A phenylalanine in a loop marked this site on an EF-hand domain-containing protein from flowering plants (Mesangiospermae): both helices of a 63-residue minibinder leaned on it.

Target sequence: MSVEILDGATIVNFLEDEEAFNASICDRFAHLDSNNDGKLSYEEMLKELQGLRVMETHFGVDVETDPDELVQVYDSLFVQFDHDLNGTVDLEEFKAETKQMMLAMASGMGFLPVQMVLEEDSFLKKAVEWESAKLVASYSSYPN

Starting binder: SPVESVDKLEEILMRIIKKKAEKKIEKILKEGSIEELIFFLNFLRALVNAFKSIFDYLRKRYQ

A model of the two together, with the target as the first chain:
């Protein structure tokens, strides 16, 4: 985990780089697809959904959450990714829904910079790393 | 209905966020600083707005 500063533009600009975004999606999907069958089961997707521990990290308190409510949240999120309701999420469903959720997130965050704790494998961390790499490349292209 | 399912998801998630936010703010007021409070409130604003946008997207998909 790391503390990063980002805004909605960080996210949108990353998503506009189709090559970088597709690479990140494929890498994350392959990591989640532990049985390598080209599909994510509910259990495999659950690891991704639980990996978004932003609430626990940022709130920093031991607050009991009703386990049944939390399961309902994860079940409902999985259904949003499983567009054909076949009980699995394929690469195209994962990419399409992840992109749309990230765009919605960017719209809600706006342009006021936010300091967040990000997991190393999260898409928000990849967006921040992509932005840093673009800045380094841009600097190297403009010699004194 | 699919829209009612998204509404239920939003209700549950916002209740969880509210409970955790109240506990965190209470702790900052007792043990923290004004800087820490401002930082947390900005994070909370961004989080709530991000989720509102996600839920609006999900509802729109079922229209």
């Amino acid at each position: 985990m790391s503390v990063e500063i980002l805004d909605g533009a960080t996210i949108v600009n990353f998503l506009e780089d189709e090559e970088a975004f597709n690479a990140s999606i494929c890498d994350r999907f392959a990591h989640l697809d532990s049985n390598n069958d080209g599909k994510l089961s509910y259990e495999e997707m659950l690891k991704e959904l639980q990996g978004l521990r932003v609430m626990e990290t940022h709130f920093g308190v031991d607050v009991e959450t009703d386990p049944d409510e939390l399961v309902q949240v994860y079940d409902s999120l999985f259904v949003q990714f499983d567009h054909d309701l076949n009980g699995t999420v394929d690469l195209e469903e994962f990419k399409a829904e992840t992109k749309q959720m990230m765009l919605a997130m960017a719209s809600g965050m706006g342009f006021l910079p936010v300091q967040m704790v990000l997991e190393e494998d999260s898409f928000l961390k990849k967006a921040v790393e992509w932005e840093s790499a673009k800045l380094v490349a841009s600097y190297s292209s403009y010699p004194n | 209905s699919p829209v009612e399912s998204v509404d239920k998801l939003e209700e549950i998630l916002m209740r969880i966020i509210k409970k955790k936010a109240e506990k965190k703010i209470e702790k900052i007021l007792k043990e923290g600083s004004i800087e820490e409070l401002i930082f947390f409130l900005n994070f909370l604003r961004a989080l709530v707005n991000a989720f509102k946008s996600i839920f609006d997207y999900l509802r729109k998909r079922y229209q």

That residue was target Phe59. Binder helix 1 also lay along target Glu69 to Ser76, while helix 2 crossed target Glu97 to Met116. All structures were computed, and every effect on binding was judged from a modelled interface rather than measured.

Each mutant was made from the template, the best design up to that point. Mutated residues belong to the binder, and the partners they touch belong to the target.

## Mutant 1: p.Asn49Gly

Asn49, in helix 2, rested against target Gly108. Under p.Asn49Gly, predicted affinity moved upward, and the mutant became the template. Gly49 only grazed Gly108 and Met109, but binder Arg45 gained a hydrogen bond to the Leu112 backbone, and binder Ile54 reached Met101. Removing the side chain probably let the facing helices sit closer.

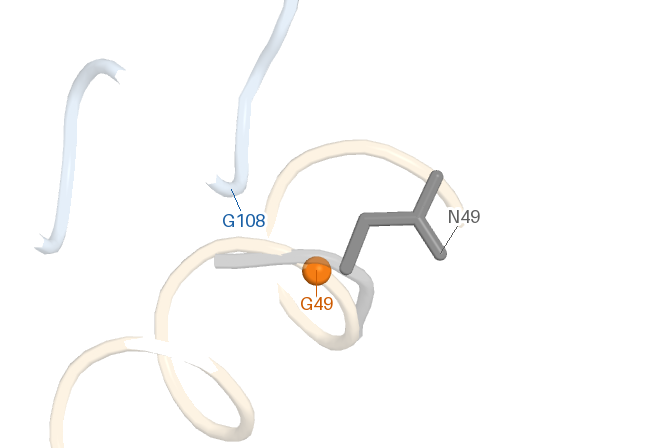
The p.Asn49Gly mutation beside target Gly108, with the old side chain gray, the new residue orange and the target blue. Each close-up shows one of several predicted models, with close polar atoms joined by dashes; the discussion ignores those that don't recur across predictions.

## Mutant 2: p.Leu13Ile + p.Lys20Ser + p.Lys24Met

In helix 1, Leu13 touched Leu70, Lys20 touched Phe59 and hydrogen-bonded to the Glu64 backbone, and Lys24 brushed Phe59. The combination seemed binding-neutral in the model, so the template stayed. Ile13 met Val73, Ser20 met Phe59 and Val63, and Met24 found no steady partner. New packing may have offset what was lost.

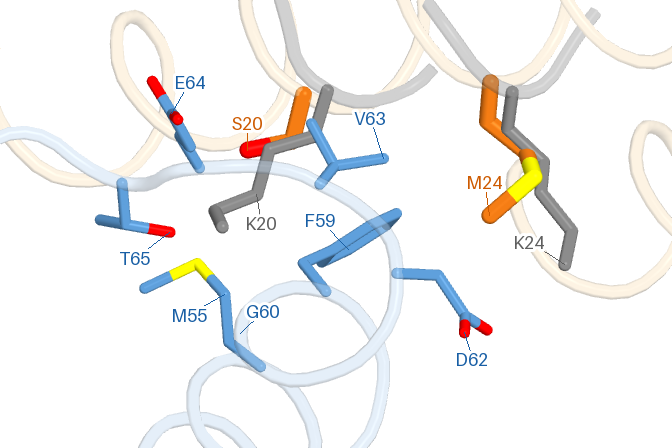
The p.Lys20Ser + p.Lys24Met mutations near target Phe59, Val63 and Glu64.

## Mutant 3: p.Lys20Arg + p.Phe43Trp

Lys20 held Phe59 and Glu64, while Phe43, in helix 2, nestled among His58, Val114 and Met116. With both mutations applied, predicted binding went down, and they were dropped. Arg20 lay along Phe59, Val63 and Thr65 without the backbone hydrogen bond. Trp43 gained Met55 and Phe59 but left Met116. Either larger side chain could have fitted less well.

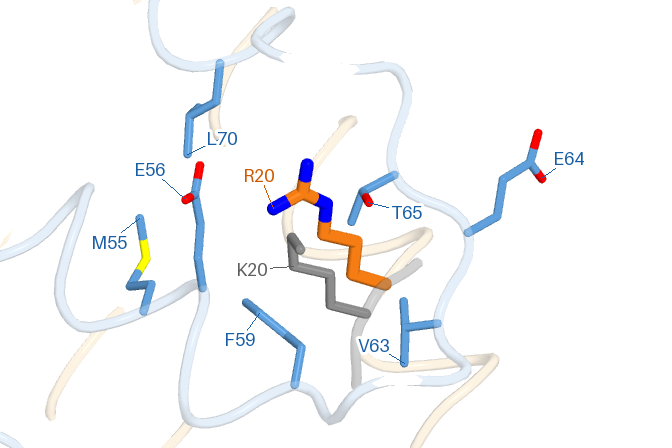
The p.Lys20Arg mutation near target Phe59, Val63 and Thr65.

## Mutant 4: p.Phe51Ser + p.Tyr62Trp

In helix 2, Phe51 skimmed Gln50 and Met55, and Tyr62 hydrogen-bonded to Tyr42 and touched Phe81. Judged against the template, the modelled hold was neither firmer nor looser, and neither mutation was kept. Ser51 grazed Leu52, while Trp62 rested on Tyr42 and Phe81. The ring at position 51 had apparently contributed little.

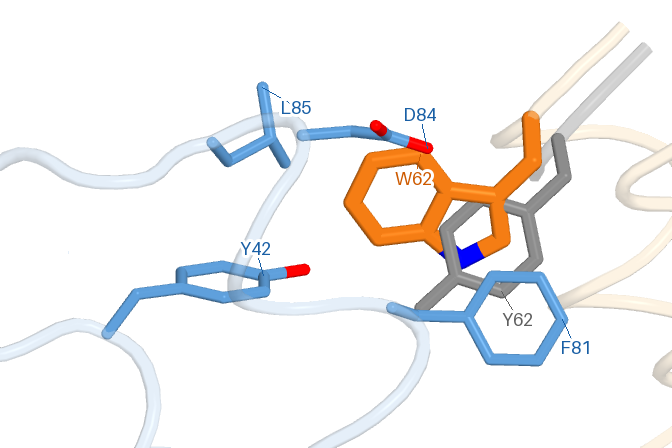
The p.Tyr62Trp mutation beside target Tyr42 and Phe81.

## Mutant 5: p.Ile12Lys

Ile12, in helix 1, lay against Val73. Under p.Ile12Lys, computed affinity did not move appreciably, and the template stood. Lys12 retained Val73 and hydrogen-bonded to Gln72. Lysine's hydrocarbon stem can stand in for a nonpolar side chain, which probably explained the tolerance.

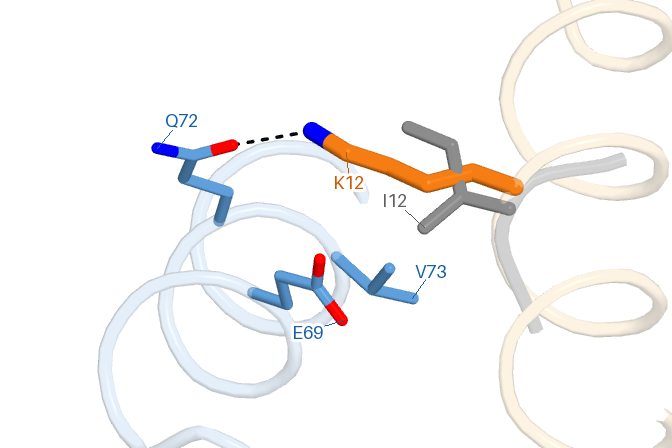
The p.Ile12Lys mutation near target Glu69, Gln72 and Val73.

## Mutant 6: p.Lys23Asn + p.Ser53Leu

Lys23, in helix 1, scarcely reached Glu64. Ser53, in helix 2, sat against Ala104 and hydrogen-bonded to the Gly108 backbone. The pair seemed to hurt predicted binding severely and was discarded. The binder could not be placed reliably. Leu53 was the likelier cause, replacing a hydroxyl with bulk beside the target backbone, but it was not tested alone.

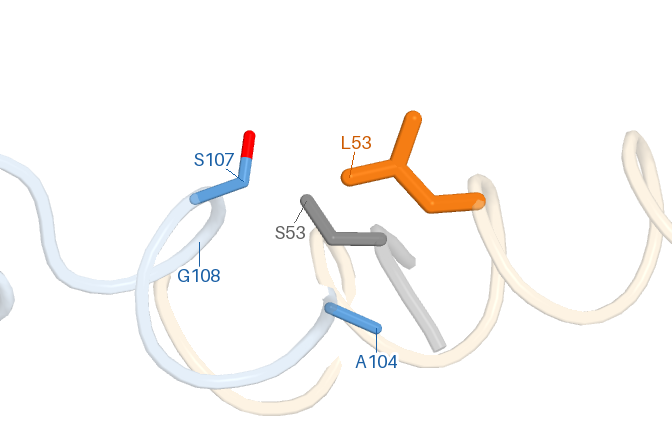
The p.Ser53Leu mutation near target Ala104, Ser107 and Gly108.

## Mutant 7: p.Ala21Ile

Ala21, in helix 1, lightly touched Phe59. When p.Ala21Ile was applied, expected binding went down, so alanine stayed. Ile21 pressed on Phe59, and helix 1 gained other contacts, but binder Ile17 lost Met55, and binder Ile54 and Tyr57 lost Met101. The added bulk may have levered helix 2 out of position.

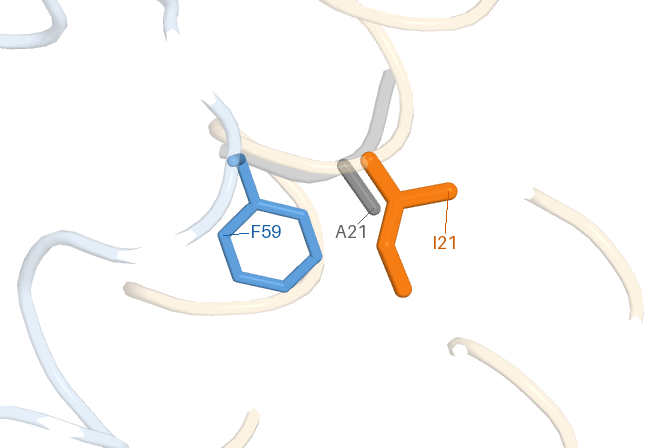
The p.Ala21Ile mutation beside target Phe59.

## Mutant 8: p.Leu9His + p.Ile16Lys + p.Asn42Phe

In helix 1, Leu9 covered Val73, Tyr74 and Leu77, and Ile16 touched Met55. Asn42, in helix 2, hydrogen-bonded to the Pro113 backbone. The predicted hold was far looser than the template's, and the mutant was set aside. No dependable binding arrangement emerged. Polar groups facing nonpolar surface and the loss of the asparagine amide could each have contributed.

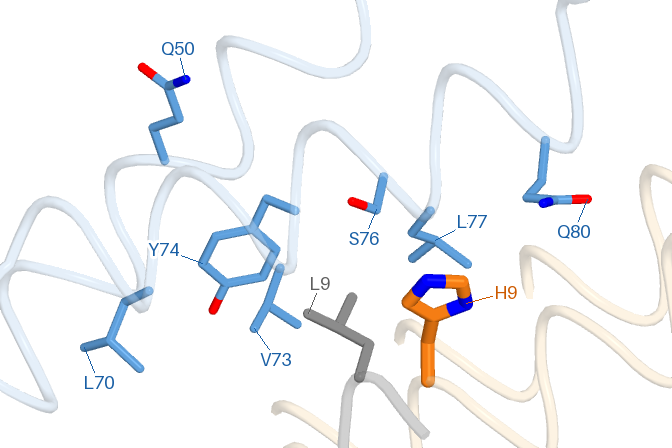
The p.Leu9His mutation near target Val73, Tyr74 and Leu77.

## Mutant 9: p.Gly49Glu

Gly49 made only glancing contact with Gly108 and Met109. Under p.Gly49Glu, predicted affinity moved downward, and glycine was retained. Glu49 leaned on Gly108, as asparagine had, and binder Arg45 lost its packing and hydrogen bond with Leu112. This supported the inference that a side chain here acted as an unwanted spacer.

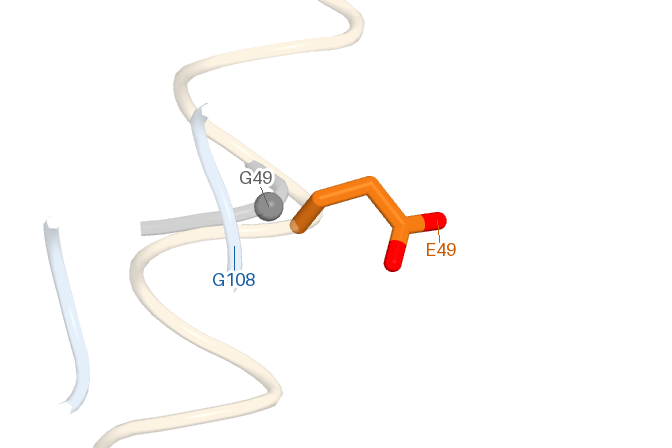
The p.Gly49Glu mutation beside target Gly108.

## Mutant 10: p.Lys20Tyr + p.Asn42Arg

Both original residues hydrogen-bonded to target backbone, Lys20 at Glu64 and Asn42 at Pro113, and Lys20 also touched Phe59. The pair seemed to hurt modelled binding and was not kept. Tyr20 met Val61, and Arg42 merely skirted Leu112 to Val114. The binder shifted, gaining contacts at target Gln80 and His83 while losing others at Phe59 and Leu112. The backbone bonds may have helped align it.

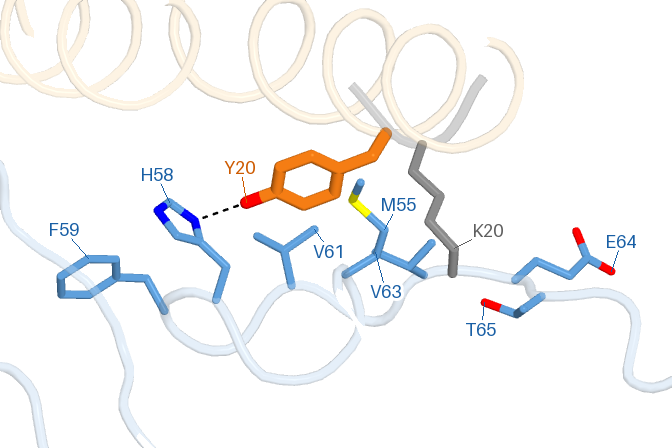
The p.Lys20Tyr mutation near target Phe59, Val61 and Glu64.

## Mutant 11: p.Phe43Leu + p.Leu58Met

In helix 2, Phe43 touched His58, Val114 and Met116, and Leu58 touched Met101. With these mutations applied, predicted binding went up, giving a new template. Leu43 kept the same partners, Met58 reached Phe81, and binder Leu47 gained Val54. Both replacements stayed hydrophobic and may have eased the fit, though neither could be credited alone.

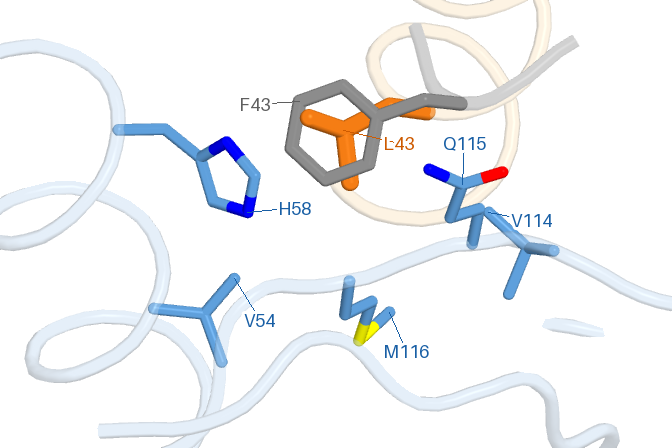
The p.Phe43Leu mutation among target His58, Val114 and Met116.

## Mutant 12: p.Gly49Ile + p.Ala50Asp

Gly49 lay just within reach of Gly108 and Met109, and its neighbour Ala50 rested on Met105. Against the template, the computed hold was far looser, and both mutations were rejected. The model gave no trustworthy placement. Isoleucine plausibly crowded the target helix, and burying aspartate's charge against methionine would also have been costly.

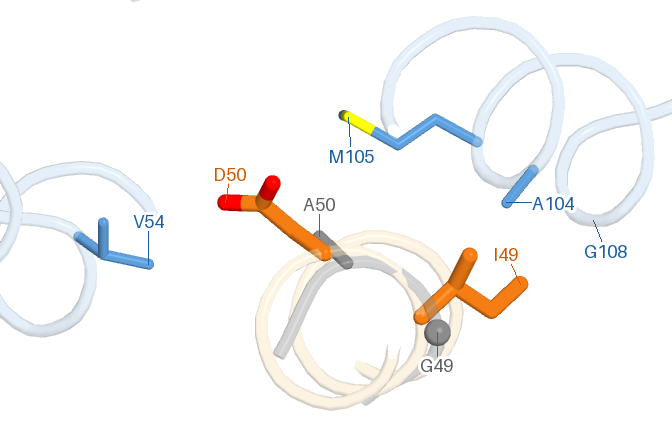
The p.Gly49Ile + p.Ala50Asp mutations near target Met105 and Gly108, with the old binder overlaid on the new pose.

## Mutant 13: p.Val6Trp + p.Lys20Glu + p.Ala50Leu

Val6, in helix 1, had no regular partner, Lys20 touched Phe59, and Ala50 touched Met105. Under these mutations, predicted affinity moved sharply downward, leaving the template unchanged. Trp6 reached Leu77 and Phe81, Leu50 met Gly51 and Met105, and Glu20 came close to target Glu69. Charge repulsion or crowding may have outweighed the added packing.

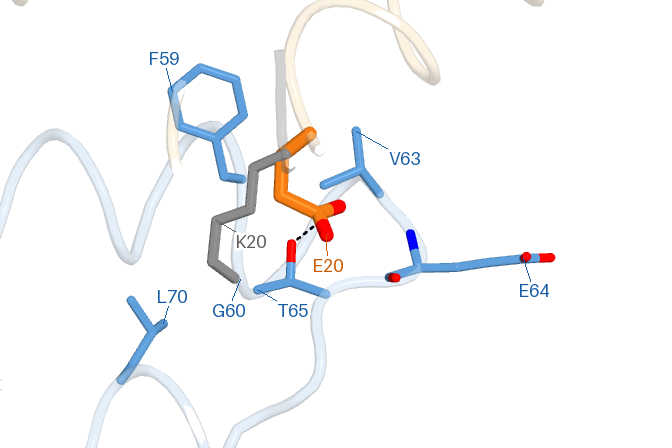
The p.Lys20Glu mutation near target Phe59, Glu64 and Thr65.

## Mutant 14: p.Leu9Ala

In this template, Leu9 lay against Ser76 and Leu77. The p.Leu9Ala mutation seemed to help predicted binding and was carried forward. Ala9 settled on Val73, binder Ile12 gained Glu69 and Gln72, and binder Ile16 traded Glu69 for Thr65. The smaller side chain probably seated helix 1 better, despite some lost contacts on helix 2.

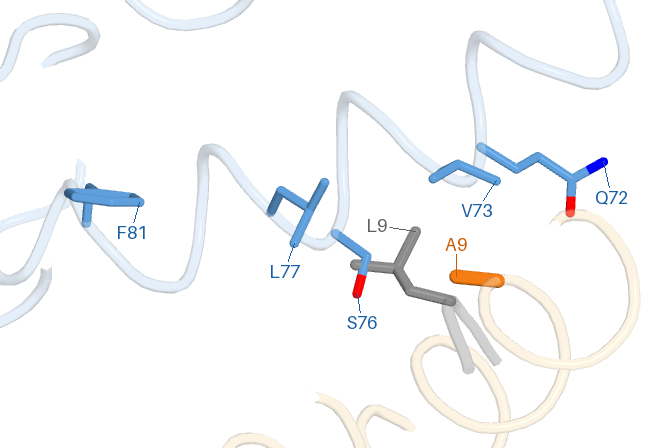
The p.Leu9Ala mutation near target Val73, Ser76 and Leu77.

## Mutant 15: p.Leu13Val + p.Leu43Phe + p.Phe51Trp

Leu13 touched Met55, Leu43 sat among His58, Val114 and Met116, and Phe51 touched target Gly51. With all three mutations applied, modelled binding went up, and this became the template. Val13 bridged Met55 and Val73, and the restored Phe43 contacted Thr57, Phe59, Val114 and Met116. Trp51 covered Val54, Met55 and Leu77 and hydrogen-bonded to the Val54 backbone. Tryptophan's ring NH, which phenylalanine lacks, offered one plausible reason, but no mutant isolated it.

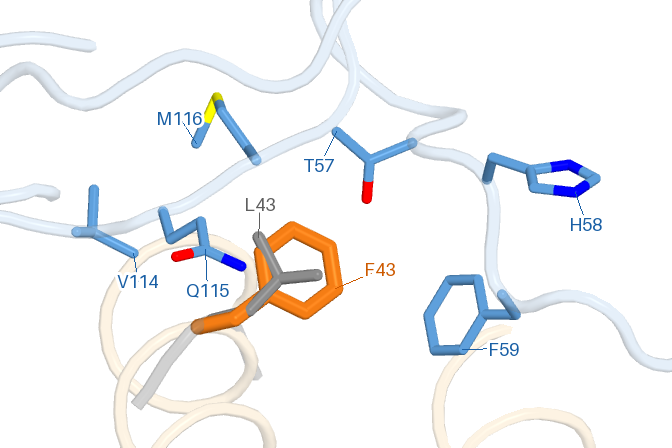
The p.Leu43Phe mutation among target Thr57, Phe59, Val114 and Met116.

## Mutant 16: p.Tyr57Lys

Tyr57, in helix 2, lay across Gln80, Gln100 and Met101 and hydrogen-bonded to Glu97. Judged against the template, the mutant's predicted hold was looser, so tyrosine stayed. Lys57 formed a salt bridge with Glu97 and touched Gln100 and Ala104, but binder Ser53 lost its Gly108 hydrogen bond and binder Met58 lost Met101. A charge pair apparently could not replace the ring's broad packing.

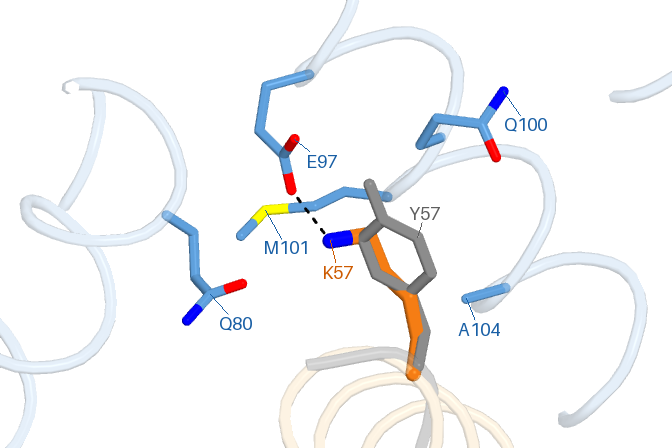
The p.Tyr57Lys mutation near target Glu97, Gln100 and Met101.

## What the predictions favored

Mutant 15 was the best overall, with far better predicted binding than the start. It carried p.Leu9Ala + p.Leu13Val + p.Asn49Gly + p.Phe51Trp + p.Leu58Met.

Final binder: SPVESVDKAEEIVMRIIKKKAEKKIEKILKEGSIEELIFFLNFLRALVGAWKSIFDYMRKRYQ

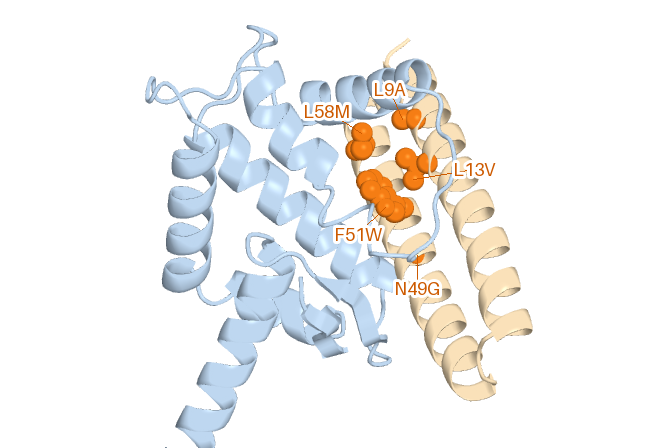
The final complex, with the target pale blue, the binder pale orange and side chains that differ from the start as orange spheres.

The predictions favored a hydrophobic core on helix 2. Binder Phe40, Phe43 and Leu47 gathered around target Phe59, binder Trp51 covered Val54 and Met55, and binder Tyr57 and Met58 lay over Gln80 and Met101. Leucine also served at position 43. Where helices approached closely, small binder residues were preferred: alanine at 9, glycine at 49 and, less certainly, alanine at 50 and serine at 53.

Polar contacts edged this core. Binder Asn42, Arg45, Ser53 and Arg61 hydrogen-bonded to target backbone, while binder Arg15 and Lys20 paired with target Glu69 and Glu56, respectively.

The predictions argued against added bulk at binder positions 21 and 49 and against trading the Tyr57 ring for lysine. On the weaker evidence of combined mutations, they also discouraged bulk at 50 and 53, acidic residues at 20 and 50, polar residues at 9 and 16, and replacing Asn42.